Mutating a nanobody against a DUF1934 protein

The starting design is a 115-residue nanobody that sits against the strands, loops and a helical segment of its target, a DUF1934 domain-containing protein from Oscillospiraceae. All structures and binding changes here are computational predictions, not observations. Residues are numbered sequentially along each chain, not by an antibody scheme.

Target: MEKKNVLINIKGLQKDAENESENVELLTEGTFYKEKEKYYLVYKETEVTGMEGTTTTVEIENQKVAIIRNGVVNNQLLFIPNKKTTSYYNTQFGSLTVSVISSNVKVDVGDEGGNLDISYRMDINDEFANESSLSINIKEA

Starting nanobody: QVQLQESGGGLVQAGGSLRLSCAASGSLFEFFAATWYRQAPGKQREWVATMFDNGIKFYASSVEGRFTLSRDNAKNTVYLQMNSLKPEDTAVYYCNLTLLLLSYWGQGTQVTVSS

The two are predicted to dock like this:
Amino acid sequence: MEKKNVLINIKGLQKDAENESENVELLTEGTFYKEKEKYYLVYKETEVTGMEGTTTTVEIENQKVAIIRNGVVNNQLLFIPNKKTTSYYNTQFGSLTVSVISSNVKVDVGDEGGNLDISYRMDINDEFANESSLSINIKEA
Amino acid sequence: QVQLQESGGGLVQAGGSLRLSCAASGSLFEFFAATWYRQAPGKQREWVATMFDNGIKFYASSVEGRFTLSRDNAKNTVYLQMNSLKPEDTAVYYCNLTLLLLSYWGQGTQVTVSS
Repeated sequence: MEKKNVLINIKGLQKDAENESENVELLTEGTFYKEKEKYYLVYKETEVTGMEGTTTTVEIENQKVAIIRNGVVNNQLLFIPNKKTTSYYNTQFGSLTVSVISSNVKVDVGDEGGNLDISYRMDINDEFANESSLSINIKEA
Repeated sequence: QVQLQESGGGLVQAGGSLRLSCAASGSLFEFFAATWYRQAPGKQREWVATMFDNGIKFYASSVEGRFTLSRDNAKNTVYLQMNSLKPEDTAVYYCNLTLLLLSYWGQGTQVTVSS
């Protein structure tokens, strides 16, 4: 599959310990392709997300989604349905242990794009950080 | 859990200076990237400047050379020093802290620059 230019609509709902929800919507452009049975969505972060200088790659499998950031910001998060995944965020100030517990990972993505929906809880250093849902829509440009 | 409080806004004459502060409650402040945005009435929110935890900074072209970001991790505070202010800088200024998929916003502080 050749790389395609796509429009990407990302919607997030975030709750913290005070149970306040914040709705975030991002419209951006990127590239979308398939390699070795995985879909890849790649886009550059901008000042709108506060991660200018970072490239985000979303690796999409039927039961597994990874969000990987490289550049000024470097991290990765892994979402597997009904599973706790742990990753490490290393900085000059030390390492954060980041755990994601995904209650839902719904992938409806094919060669022309589609939708993915993720519901999760994030803990940092074993303390509750937030509870979120993330929706990504991928459309040929 | 992070809560943000902006301060330091106010009314100032063109050519003047203000220093905005963004004070954060909670842990892990040193890991967050800090961003200032501004929004004038009837306009879309505009990015102003970002400082990452590693000290790398970016500024919008409209403010570069006039505005300076700094942070004090011991005080959980980010500062925006605004010099040579213009009427076009009039806006509500918002502080945003981000880490991983986390994003926290303050309530905003009004900056008004009179001619």

The nanobody's third binding loop, CDR3, lays a run of leucines, L99 to L102, on a largely hydrophobic target surface that includes L77, Y89, L96, Y120 and M122. In CDR1, F31 meets the target loop around F93, while F52 in CDR2 rests on target G50, M51, V72 and V73. Each mutant is made from and compared with the baseline, the best design so far.

The first mutant is S103N, at a CDR3 serine whose backbone hydrogen-bonds to target Q14. Predicted affinity is essentially unchanged, so the baseline stays. The asparagine lies against target V24, while the bond to Q14 disappears, as does one from nanobody Q1 to target A129. The gain and losses may offset each other.

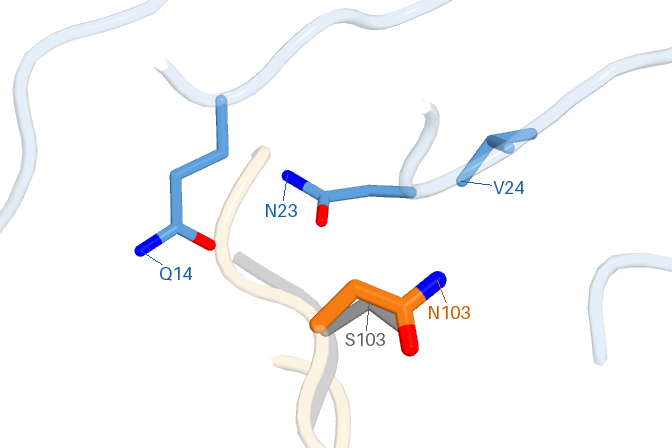
S103N near target Q14, N23 and V24, with the old side chain gray, the new one orange and target residues blue. Dashes in these pictures mark polar contacts in a single prediction; some don't hold up in repeat predictions, and the text doesn't count them.

L102G removes a CDR3 side chain that contacts target M122, A129 and N130. This mutant is predicted to bind worse. The nanobody adopts another pose, in which the glycine only grazes target T49. Lost hydrophobic contact and a more flexible loop could both contribute.

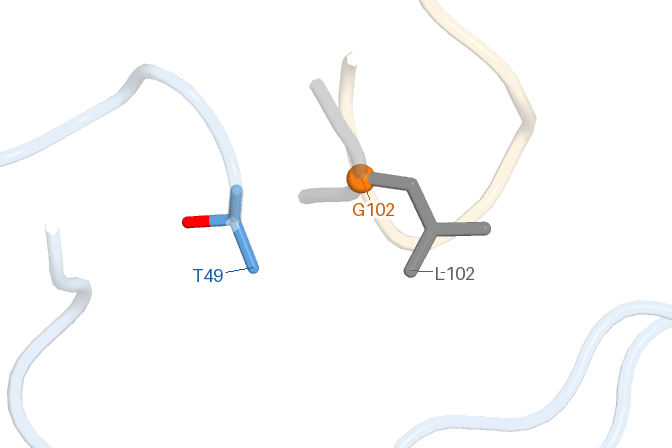
L102G near target T49, with the old binder laid onto the new pose.

E30G and L100Y come together. E30 in CDR1 touches target F93, while L100 nestles among target N75, Y89, V98 and M122 and hydrogen-bonds to R69 through its backbone. Predicted affinity decreases sharply, and the mutant cannot be placed reliably on the target. Tyrosine may be too large for the site, but its effect cannot be separated from the glycine's.

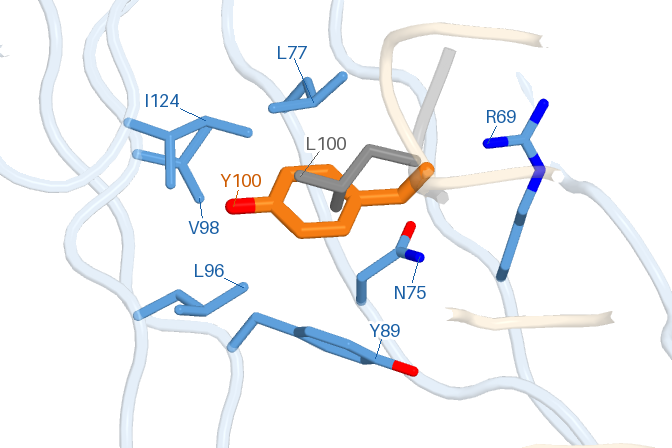
L100Y laid onto the earlier pose, with target R69, N75, L77, Y89, L96, V98 and I124.

E30K reverses the charge of that same neighbor of target F93. The mutant is predicted to bind about as well as the baseline and is not kept. In a shifted pose, lysine still touches F93 and adds a hydrogen bond to its backbone, while nanobody Q1 loses its bond to target A129. The sign of the charge seems to matter little here.

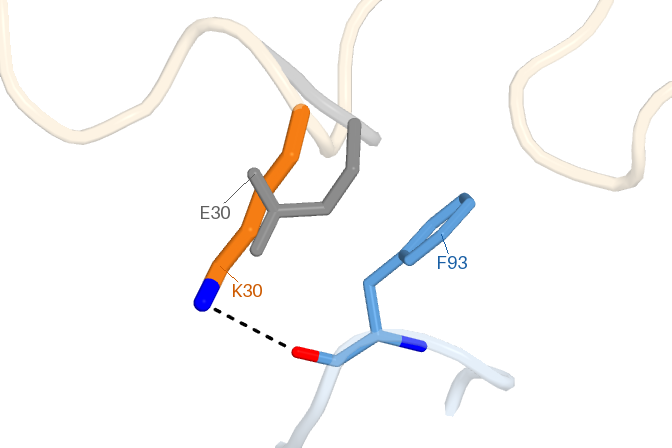
E30K beside target F93.

D53M replaces a CDR2 aspartate whose backbone hydrogen-bonds to target Q92. The mutation is predicted to impair binding severely. The nanobody sits differently, with methionine against target A129 and N130. Since the original bond uses the backbone, aspartate may matter indirectly, perhaps by supporting the loop's shape.

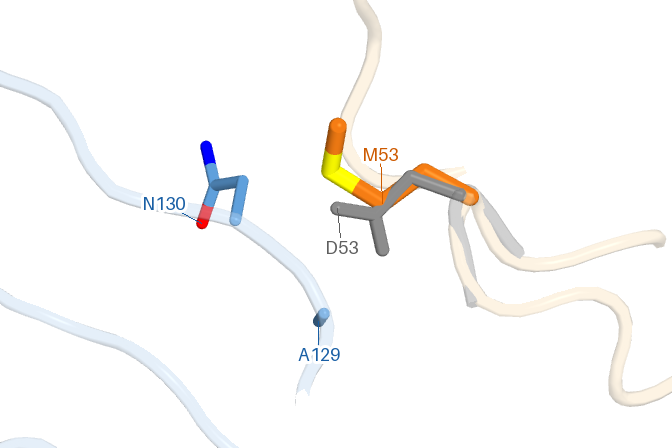
D53M near target A129 and N130, with the old binder laid onto the new pose.

The next mutant pairs T98K with S103N in CDR3, where T98 only brushes target T49 and S103 bonds to target Q14. Predicted affinity increases, and this becomes the baseline. K98 also just brushes T49, and N103 keeps the backbone bond. Elsewhere, nanobody W105 gains a hydrogen bond to target E22, while Q1 and Y37 lose theirs to target A129 and E47. Because S103N alone is neutral, the lysine probably contributes, by itself or with the asparagine, though its own contacts do not show how.

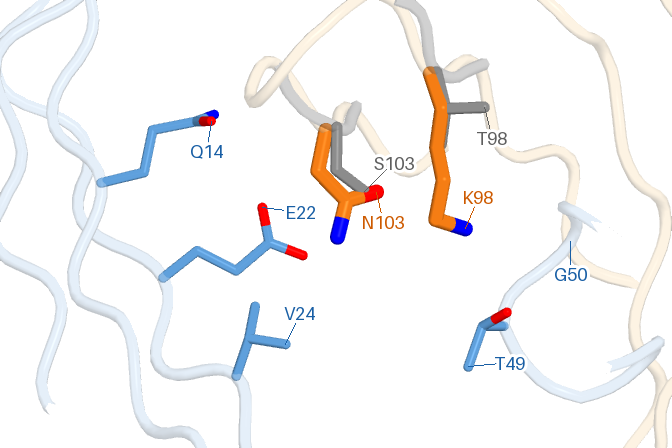
T98K and S103N with target Q14, E22, V24, T49 and G50.

F58P and Y104R replace two aromatic residues. In the baseline, F58 of CDR2 lies on target E52 and V72, and Y104 of CDR3 skims target Q14 and A129. Predicted binding hardly changes, and neither mutation is retained. Neither new residue holds a lasting contact with the target, which suggests that both rings are dispensable.

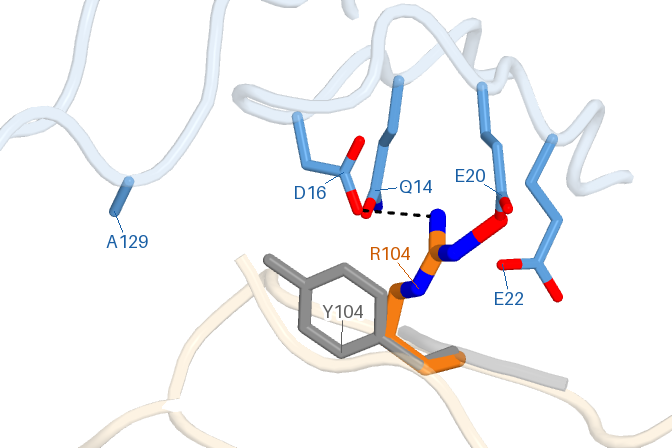
Y104R with target Q14, D16, E20, E22 and A129.

L101I and L102N alter adjacent leucines, the first touching target L77 and Y120, the second M122, A129 and N130. The pair is predicted to bind far worse. Isoleucine keeps the same partners, while asparagine meets target Q14 and hydrogen-bonds to N130. Despite some new contacts elsewhere, nanobody L100 and W105 lose their bonds to target R69 and E22. Either altered shape at 101 or added polarity at 102 could be responsible.

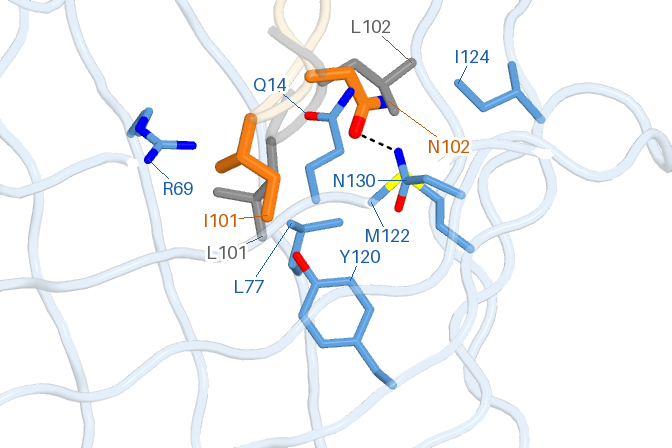
L101I and L102N with target Q14, R69, L77, Y120, M122, I124 and N130.

At the same two sites, L101I is next combined with L102M. Predicted affinity again decreases greatly. I101 contacts target L77, Y120 and M122, and M102 contacts target M122, I124 and N130. Both side chains remain nonpolar and engaged, so hydrophobicity alone appears insufficient.

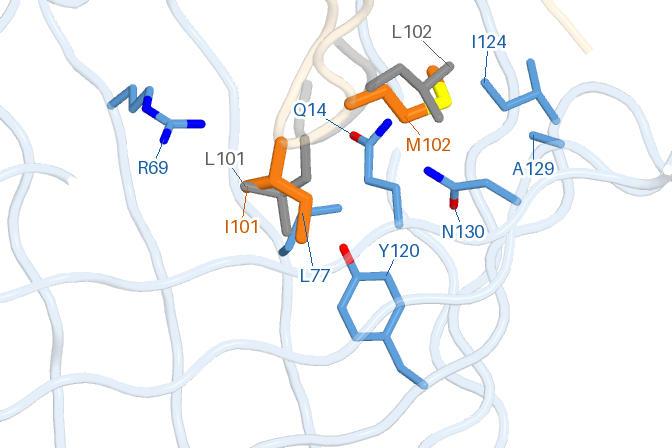
L101I and L102M with target Q14, R69, L77, Y120, I124, A129 and N130.

N103D puts a negative charge on the residue whose backbone bonds to target Q14. Predicted affinity holds steady, and the baseline keeps N103. Aspartate makes the same bond, and a contact through the backbone plausibly explains why serine, asparagine and aspartate are all tolerated.

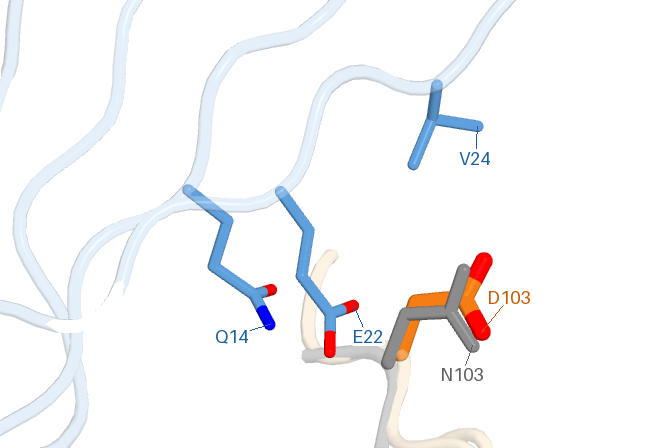
N103D with target Q14, E22 and V24.

L101I now appears alone, changing the leucine against target L77 and Y120. It is predicted to impair binding severely. Isoleucine retains both partners and adds target M122, so the contacts do not explain the loss. Its branch lies closer to the backbone than leucine's and may strain the loop or fit less snugly. This mutation could account for both double mutants that contain it, leaving the effects of L102N and L102M unresolved.

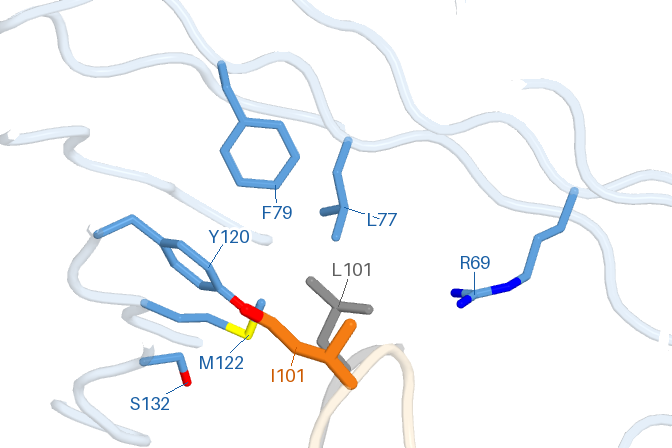
L101I with target R69, L77, F79, Y120, M122 and S132.

L100D replaces the leucine that sits among target N75, Y89, V98 and M122 and bonds to R69. The mutant is predicted to bind much worse. Aspartate forms a salt bridge with R69, hydrogen-bonds to Y89 and touches L77, but no longer reaches V98 or M122. The new polar interactions probably cannot repay the cost of stripping water from a charge in such nonpolar surroundings.

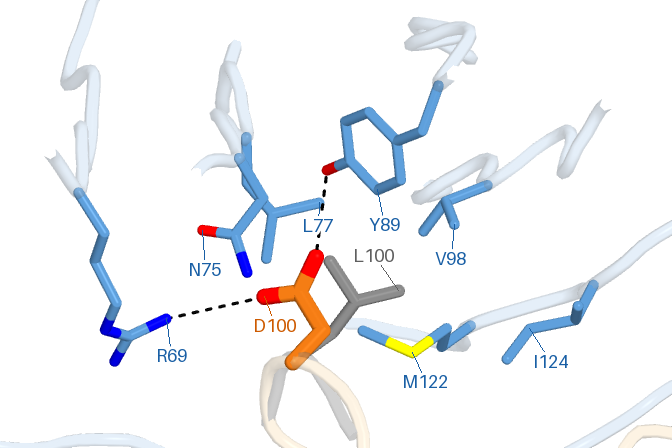
L100D with target R69, N75, L77, Y89, V98, M122 and I124.

L28V shortens a CDR1 residue resting on target I124, and the accompanying L99F enlarges a CDR3 residue resting on target L96. A large decrease in predicted affinity follows. The pose changes, leaving V28 faintly touching target E22 and F99 without a stable partner. Either mutation might upset the fit.

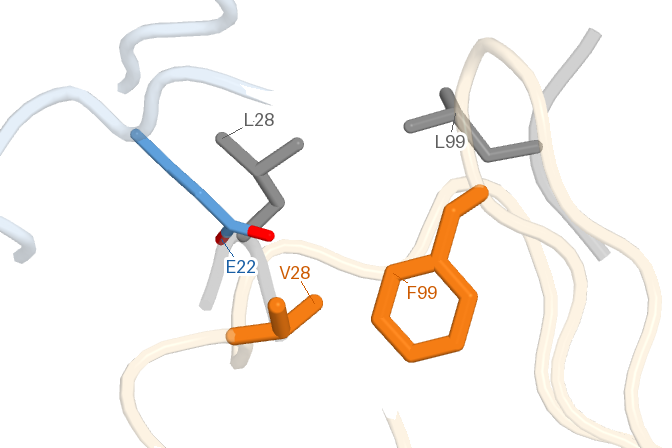
L28V and L99F with target E22, the old binder laid onto the new pose.

F58M exchanges the CDR2 ring on target E52 and V72 for a flexible chain. It is predicted to improve binding and joins T98K and S103N in the baseline. Methionine keeps only the E52 contact, and nanobody L100 now also reaches target L77. Losing the ring is unlikely to be the whole reason, since the mutant carrying proline here is neutral. Methionine may let the interface settle while preserving a contact that proline lacks.

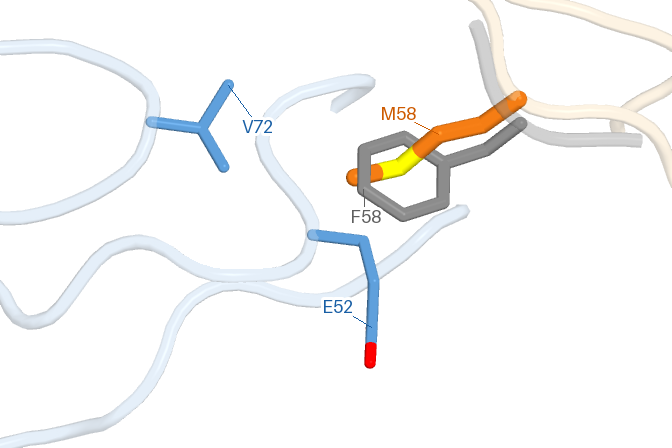
F58M beside target E52 and V72.

N54W enlarges a CDR2 residue in marginal contact with target V72 and Q92. Predicted affinity decreases. Tryptophan leans on V72 and its backbone hydrogen-bonds to Q92, apparent gains that leave the result unexplained. Accommodating its bulk may carry a cost for the loop.

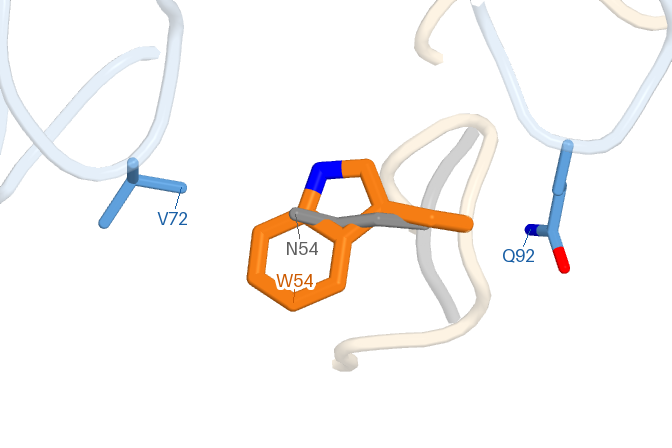
N54W beside target V72 and Q92.

S27H changes a CDR1 serine that scarcely reaches target E127. The mutation is predicted to leave binding much as it is and is not adopted. Histidine makes equally little contact, as might be expected at the rim of an interface.

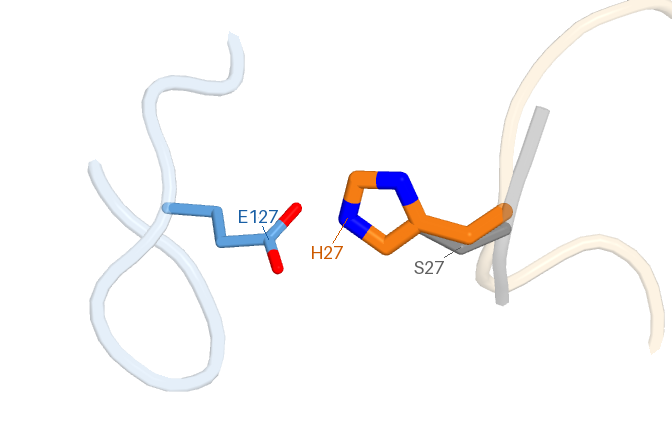
S27H near target E127.

L99Y introduces an aromatic ring where leucine meets target L96. This mutant is predicted to bind worse. Tyrosine touches both L96 and I124, and nanobody L101 gains target F79, but nanobody F31 loses target G94. The larger residue may disturb CDR1, a reading compatible with the earlier mutant containing L99F.

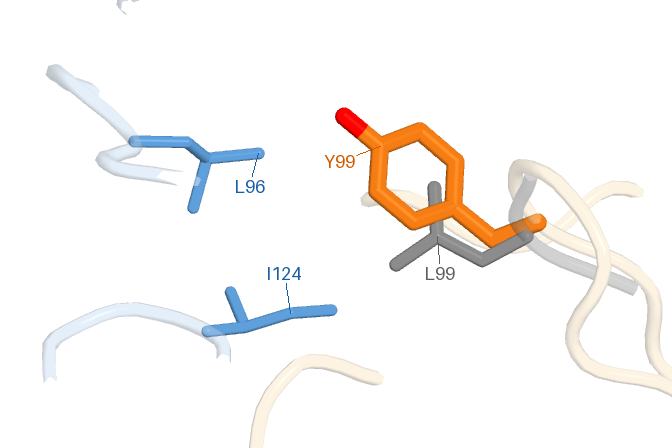
L99Y beside target L96 and I124.

K98L and L102Q both fall in CDR3. In the current baseline, K98 hydrogen-bonds to the backbone of target T49, and L102 lies on target M122, A129 and N130. Together they are predicted to impair binding greatly. L98 trades the hydrogen bond for contact with target M51, while Q102 keeps M122 and N130 but loses A129. The missing bond, a polar amide beside M122, or both may be to blame.

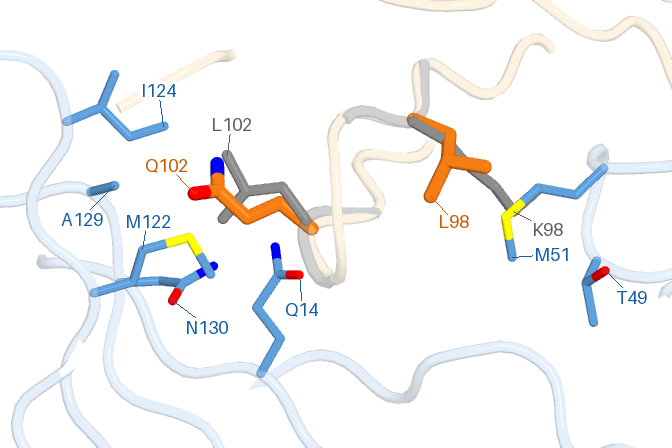
K98L and L102Q with target Q14, T49, M51, M122, I124, A129 and N130.

The best design overall carries F58M, T98K and S103N. It is predicted to bind far better than the starting nanobody, with moderate confidence in the modelled interface.

Final nanobody: QVQLQESGGGLVQAGGSLRLSCAASGSLFEFFAATWYRQAPGKQREWVATMFDNGIKMYASSVEGRFTLSRDNAKNTVYLQMNSLKPEDTAVYYCNLKLLLLNYWGQGTQVTVSS

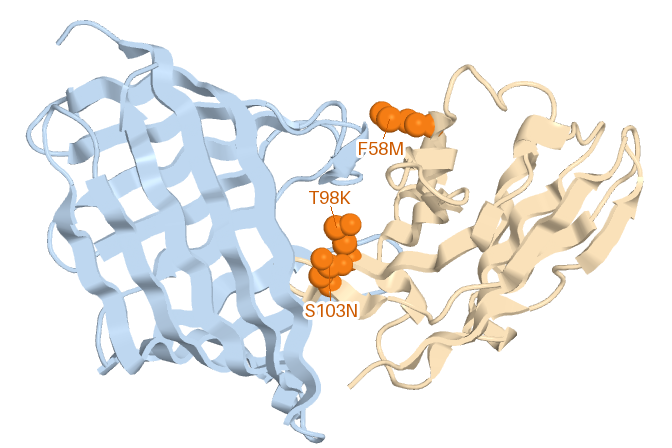
The final complex, with the target pale blue, the nanobody pale orange and side chains that differ from the start as orange spheres.

Against this target, the predictions favor a binder with leucines at 99 to 102, covering the hydrophobic surface around target L77, Y89, L96, Y120 and M122. Shape seems to count as well as hydrophobicity, since even isoleucine at 101 is strongly disfavored. Tyrosine at 99, aspartate at 100 and glycine at 102 are also best avoided. Around this core, nanobody L28, F31 and F52 supply nonpolar contacts, and framework Y37 and W47 meet the target's helical segment, though none of these is tested alone.

In CDR2, the predictions favor aspartate over methionine at 53, asparagine over tryptophan at 54, and methionine over phenylalanine at 58. In CDR3 they favor lysine at 98, near the backbone of target T49, at least alongside N103. Nanobody positions 27, 30 and 103 tolerate the polar or charged replacements tried. Added contacts alone are a poor guide, because several mutants gain them while predicted affinity decreases.